The target is a YraN family protein from Corynebacterium argentoratense.

Target sequence: MGFVSARRSSSQRSATGEIAATSRAHALGRRGEDAAAALYESDGARIVARNVRYPVGEIDIVVDDRGLLIFVEVKTRSSHNYGTSEHIDARKLRCLRHAAAQWLRDAQWAGRDCRFDVVVAAPDGLTVHQGVDVYEL

Starting binder sequence: SFTKGYTLIDKSIERDKKGRIIIVLTYKKDLPAGFYNILTLTLDKNGKPIMIKIQIRKKEEEQ

The two are predicted to dock like this:
Amino acid sequence: MGFVSARRSSSQRSATGEIAATSRAHALGRRGEDAAAALYESDGARIVARNVRYPVGEIDIVVDDRGLLIFVEVKTRSSHNYGTSEHIDARKLRCLRHAAAQWLRDAQWAGRDCRFDVVVAAPDGLTVHQGVDVYEL
Amino acid sequence: SFTKGYTLIDKSIERDKKGRIIIVLTYKKDLPAGFYNILTLTLDKNGKPIMIKIQIRKKEEEQ
Repeated sequence: MGFVSARRSSSQRSATGEIAATSRAHALGRRGEDAAAALYESDGARIVARNVRYPVGEIDIVVDDRGLLIFVEVKTRSSHNYGTSEHIDARKLRCLRHAAAQWLRDAQWAGRDCRFDVVVAAPDGLTVHQGVDVYEL
Repeated sequence: SFTKGYTLIDKSIERDKKGRIIIVLTYKKDLPAGFYNILTLTLDKNGKPIMIKIQIRKKEEEQ
């Protein structure tokens, strides 16, 4: 059985595209992963996979941004006030790195440029920590 | 870029908790119904982005 889907998001094609993505994040405040995915999509990236789980670790979102693979960890917080103190445990980052390595091997995407991001979702907004160093742990 | 459609409203040079120099750019984008977004872009001393924070606010917070 073949299934061809056309993905269409009103937030990417309307004058209120970023507003809709941010409002959706706020309105859905119970699903930080959805808000993070919408943010990347509103910026023109494509979601390749979600909730990838291996024995060695897991990946919340895999993003393809015009050839750059981004492996995303999403954290949900009840308050945005400590966004600058958001420090992810080195063990957790190591697990994310291992899961990403396994995903790249399984998907035969070896040699692709990649980046690791941490998104902190709160009721009033999102914080994106771009390019977290997972190799010097 | 996450800043498309935003207006720069502030630029400051600050220090993080470890004393390192950072550049903080604050952007604003008006939204319908009295809401607006504040986007804070934090760069290291070399201009490399390290953090992007997007927060929705409402007009009651402006008063």

All structures and outcomes here are computed predictions, unconfirmed by experiment.

How does the L25Y design fare against the target compared with the starting binder? It is predicted to fare better and becomes the incumbent, the design that further changes build on. Neither leucine nor tyrosine at this site in the binder's second strand keeps a steady hold on the target, so the contacts do not explain the gain.

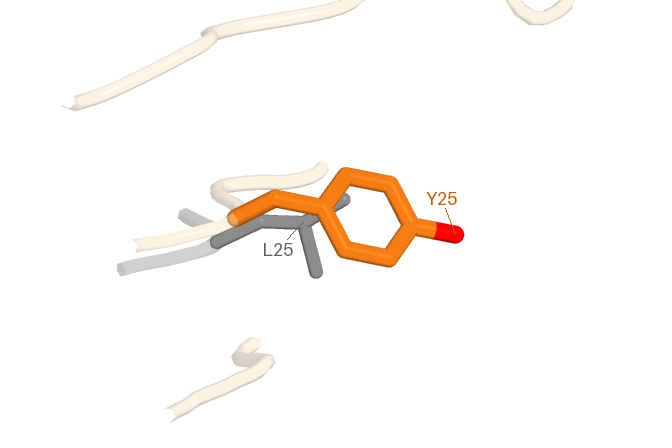
L25Y, with the old side chain gray and the new one orange; target residues, blue in close-ups, are too distant to appear. In every panel, a dashed line is a polar contact in that particular model; the description keeps to bonds found in a majority of the models.

With I50H, does the binder become less sticky toward the target? Yes, it is predicted to be less sticky, and the incumbent stays. Ile50, in the binder's fourth strand, forms a backbone hydrogen bond with target Gln130, whereas the histidine design cannot be placed reliably. A branched, hydrophobic side chain may support this strand better.

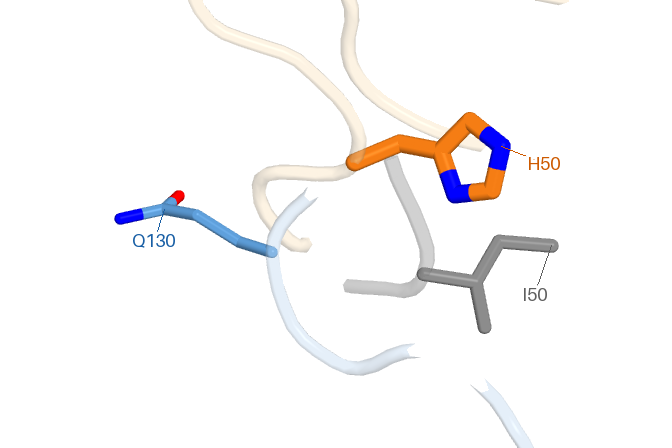
I50H beside target Gln130.

Is binding gained or reduced with I23T and I52V together? Predicted binding is gained, and both changes are kept. Binder position 23, in the second strand, has no lasting target contact before or after. In the fourth strand, the smaller Val52 retains isoleucine's backbone hydrogen bond to target Val128, while binder Phe2 loses a backbone hydrogen bond to target Asp43. These contacts offer no clear cause, and neither change can take the credit alone.

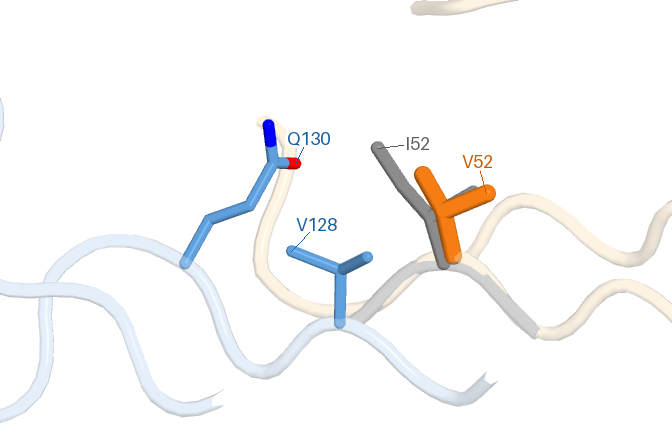
I52V with target Val128 and Gln130.

How does the P49V design compare with the incumbent? It is predicted to fare worse and is dropped. Either residue in this binder loop only grazes target Gln130, but binder Phe2 loses its packing against target Tyr40, which suggests an indirect cost.

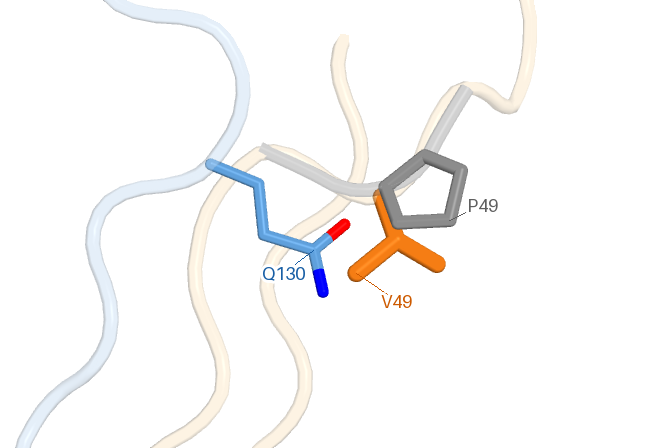
P49V near target Gln130.

Does I56P make the binder less sticky? No, it is predicted to be stickier and becomes the incumbent. Ile56, in the binder's fourth strand, rests against target Asp124 and shares a backbone hydrogen bond with it. Proline, which has no backbone NH to donate, only brushes Asp124 and Gly125. However, the binder shifts and its Phe2 gains packing against target Val128, which may outweigh the lost bond.

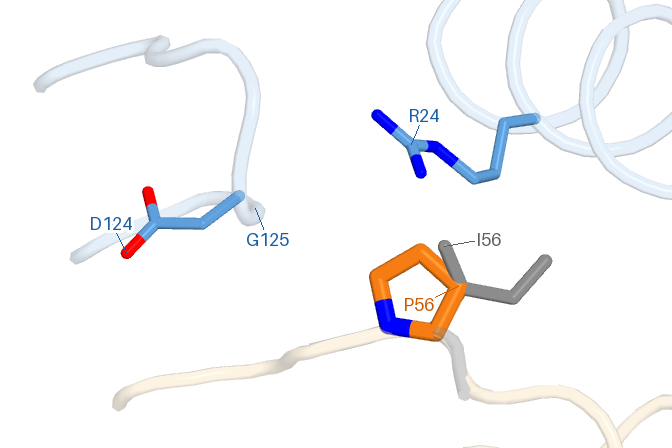
I56P with target Arg24, Asp124 and Gly125, the old binder laid onto the new pose.

Does P49E strengthen or weaken binding? Neither; predicted binding is about unchanged, and Pro49 stays. Glutamate, like proline, makes only glancing contact with target Gln130. The binder loop therefore does not seem to require proline, despite the setback with valine.

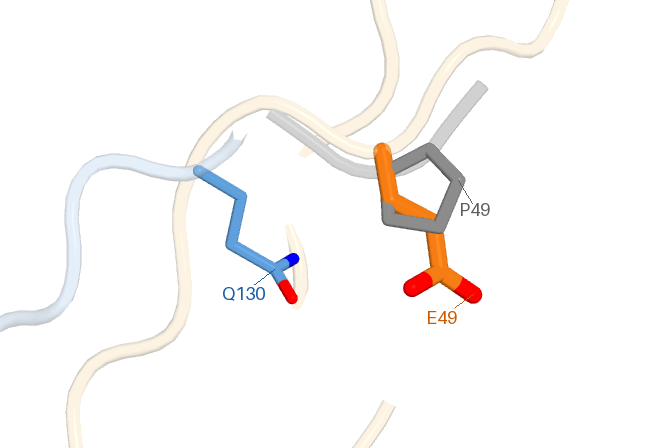
P49E near target Gln130.

How does the I54M design fare against the target? It is predicted to do worse than the incumbent, so Ile54 stays. Both fourth-strand residues lie against target Leu39 and form a backbone hydrogen bond with target Leu126. With methionine, though, the binder moves and its Phe2 loses contact with target Val128. The longer, unbranched side chain may seat the strand differently.

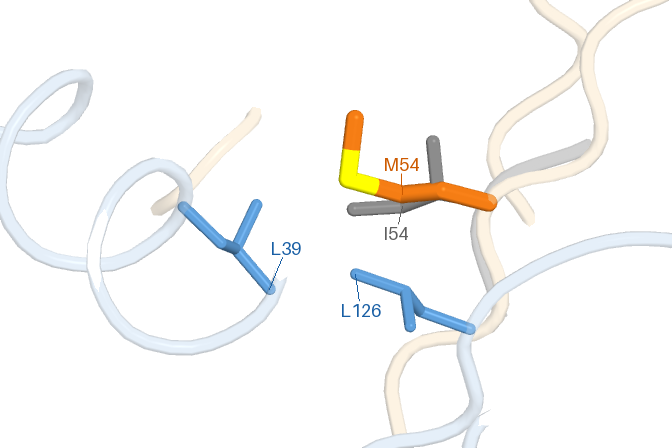
I54M with target Leu39 and Leu126.

With F35S and I50L, is the binder less sticky? Yes, by prediction it is, and neither change is kept. Binder position 35, in the third strand, has no stable target contact either way, and Leu50 preserves the backbone hydrogen bond to target Gln130. Leucine favors strands less than isoleucine does, which might matter, but the two effects cannot be separated.

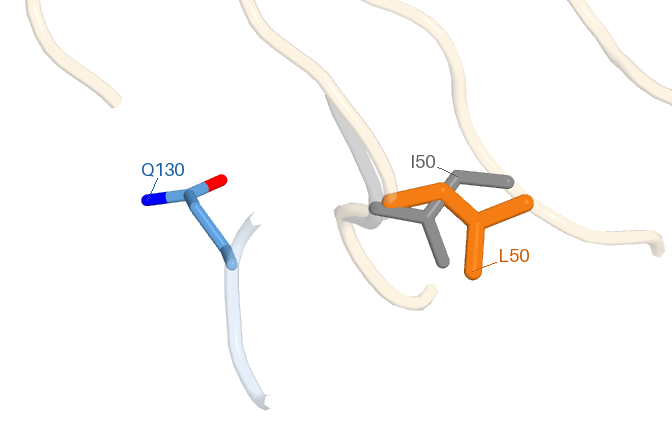
I50L beside target Gln130.

Is binding gained or reduced with K53D? Predicted binding is reduced, and the incumbent stands. Lys53, in the binder's fourth strand, lightly touches target Asp124, Leu126 and Thr127. Aspartate forms a hydrogen bond with Thr127 and packs against target Tyr82 as the binder shifts. The shorter, oppositely charged side chain seems to win its new contacts at the price of a poorer overall fit.

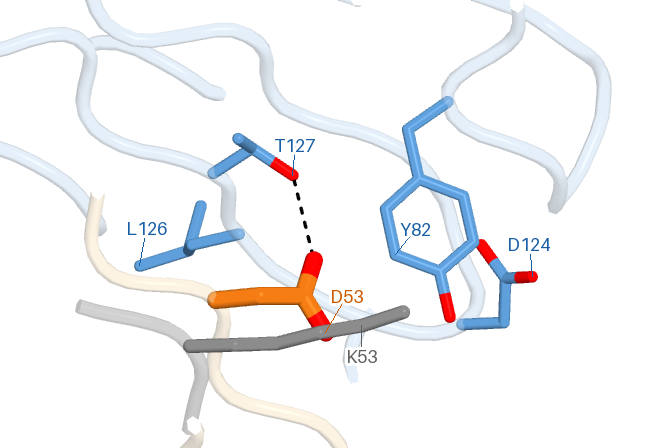
K53D with target Tyr82, Asp124, Leu126 and Thr127.

How does the F2I design measure up to the incumbent? It is predicted to fare far worse and is discarded. From a binder loop, Phe2 nestles against target Leu39, Tyr40, Asp43 and Val128. With isoleucine, no dependable bound arrangement emerges. Hydrophobicity alone appears insufficient, and this patch probably suits a broad, flat ring.

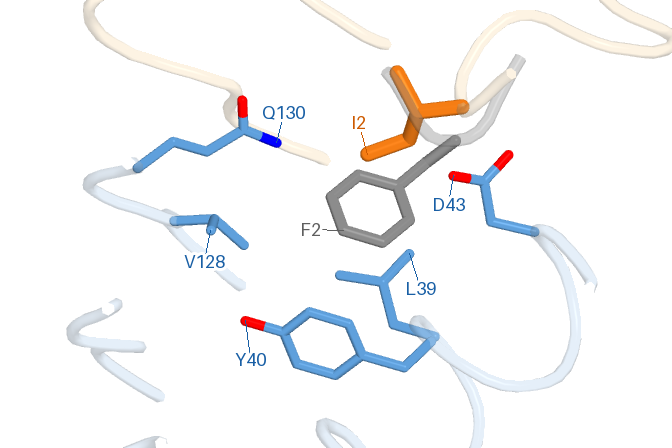
F2I with target Leu39, Tyr40, Asp43, Val128 and Gln130.

Does the binder lose stickiness with P56H? Yes, it is predicted to be far less sticky, so Pro56 remains. Where proline skims target Asp124 and Gly125, histidine restores the backbone hydrogen bond to Asp124, and the binder repositions. Both isoleucine and histidine make this bond and both trail proline, suggesting that it matters less than how the binder sits.

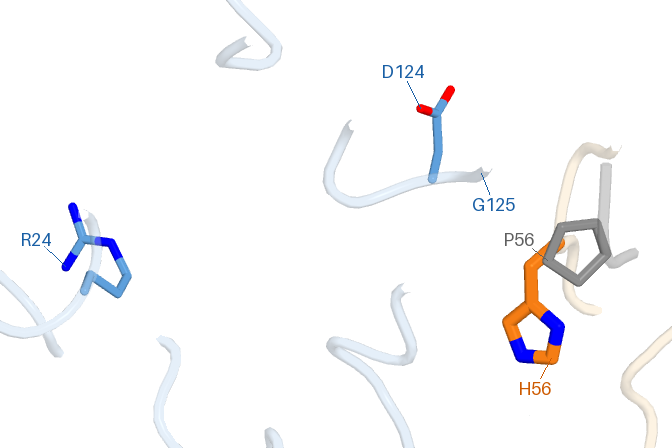
P56H with target Arg24, Asp124 and Gly125.

Do F2I and I50A together raise or lower binding? Predicted binding falls sharply, and both are dropped. The incumbent's Phe2 packing and its backbone bond from Ile50 to target Gln130 give way to an uncertain placement. F2I alone already causes a large loss, so this design says little about alanine.

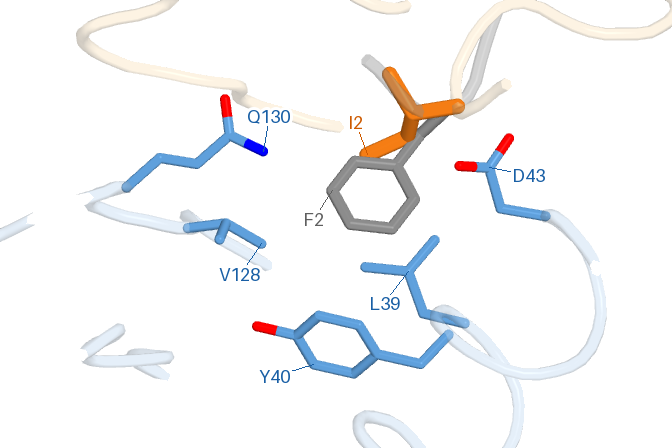
F2I in the design laid onto the earlier pose, with target Leu39, Tyr40, Asp43 and Val128.

How does the F2K design fare? It is predicted to do far worse than the incumbent, which stays. Lysine could in principle pair with target Asp43, yet the binder finds no convincing position. A flexible, charged chain is probably a poor substitute for the ring against target Leu39, Tyr40 and Val128.

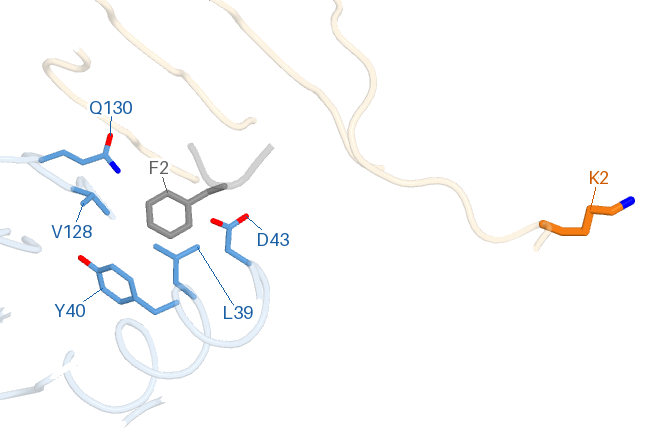
F2K in the design laid onto the earlier pose, with target Leu39, Tyr40, Asp43 and Val128.

Is the binder less sticky with F35Q? No, it is predicted to be about equally sticky, and Phe35 is retained. Neither residue at this third-strand site engages the target consistently, which may be why a polar amide can replace the ring.

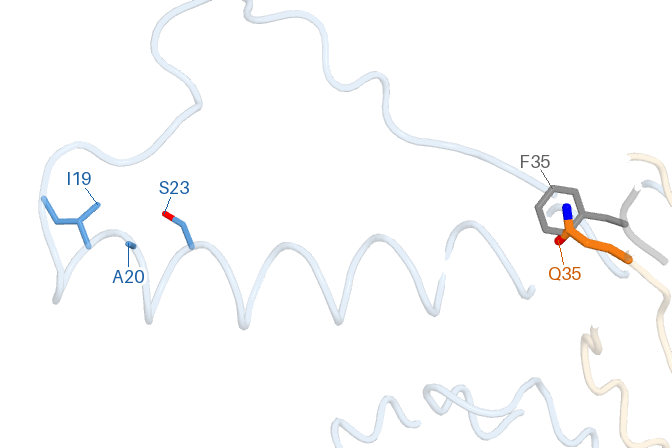
F35Q with target Ile19, Ala20 and Ser23.

Is binding gained or reduced with D10S and I21P? Neither; predicted binding is roughly unchanged, and the pair is not adopted. These sites, in the binder's first and second strands, lack persistent target contacts before and after. Proline often disrupts strands, but no net penalty shows in this pair.

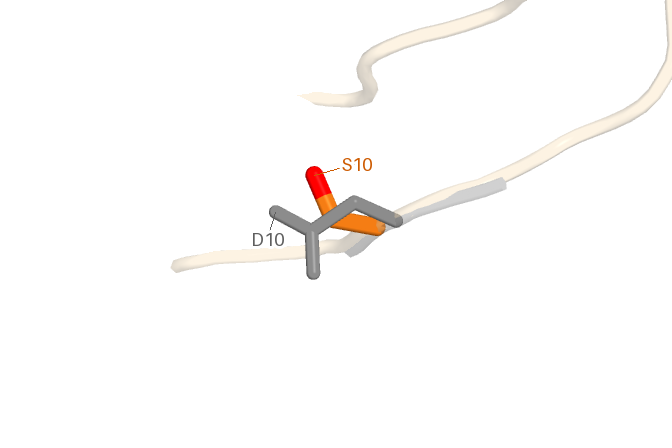
D10S, with no target residue near enough to draw.

How does the F35V design compare with the incumbent? It is predicted to fare about equally, so the incumbent holds. Valine, like phenylalanine, makes no sustained target contact, and the lost bulk appears to matter little.

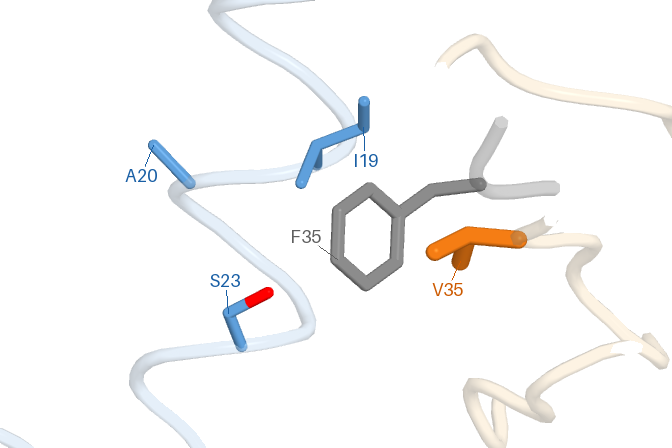
F35V with target Ile19, Ala20 and Ser23.

Does V52M leave the binder less sticky? Yes, it is predicted to be much less sticky, and Val52 stays. Methionine keeps the backbone hydrogen bond to target Val128 and adds packing against it, but the binder shifts and its Phe2 loses that same partner. Binder Tyr6 and Asn37 gain hydrogen bonds to target Glu18, and binder Leu31 meets target Ile19, without making up the loss. The longer side chain may crowd Phe2 away from Val128.

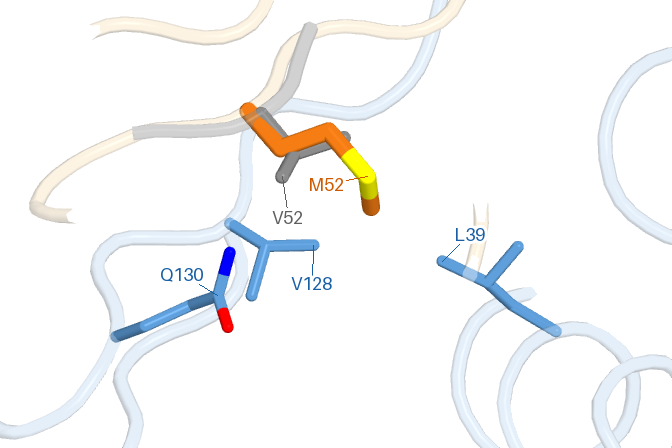
V52M with target Leu39, Val128 and Gln130.

Does binding rise or fall with F35L and M51E? Neither; predicted binding is about the same, and the incumbent is kept. Binder position 35 still has no steady partner on the target. In the fourth strand, Glu51 lies against target Thr127 and His129 as methionine does, suggesting that this fairly polar surface accepts either.

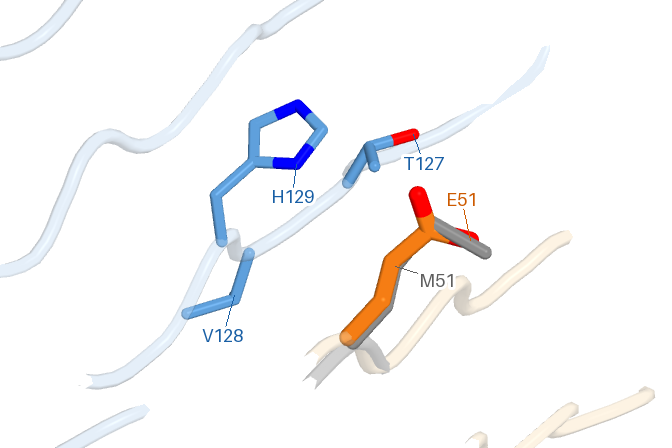
M51E with target Thr127, Val128 and His129.

The best design overall carries I23T, L25Y, I52V and I56P. It is predicted to bind far better than the starting binder, and its interface is modelled with confidence.

Final binder sequence: SFTKGYTLIDKSIERDKKGRIITVYTYKKDLPAGFYNILTLTLDKNGKPIMVKIQPRKKEEEQ

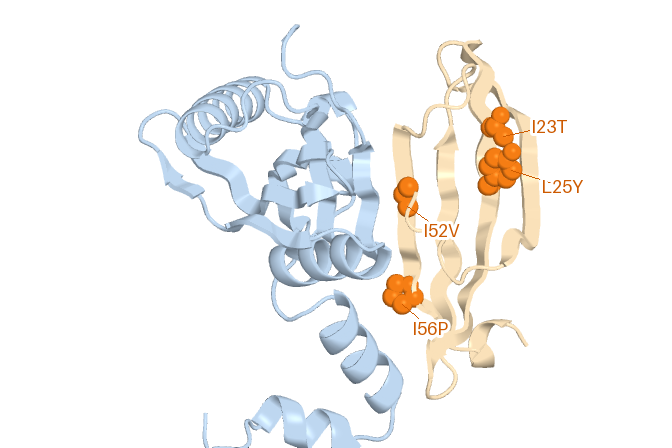
The final complex, with the target pale blue, the binder pale orange and the changed side chains as orange spheres.

For this target, the predictions favor a paired strand backed by an aromatic anchor. Binder Ile50, Val52 and Ile54 form backbone hydrogen bonds with target Gln130, Val128 and Leu126, respectively, and Ile54 also packs against target Leu39. Beta-branched, hydrophobic side chains do best among those tried at these three positions. Binder Phe2 covers target Leu39, Tyr40, Asp43 and Val128, and proline is favored at binder position 56, perhaps because it helps that ring reach Val128. Binder position 51, against target Thr127 and His129, appears to accept methionine or glutamate, while position 35 tolerates several side chains.

The predictions disfavor isoleucine or lysine at binder position 2, methionine at 52 or 54, histidine at 50 or 56, valine at 49 and aspartate at 53. Above all, they favor keeping the ring and strand seated together over adding contacts that disturb that fit.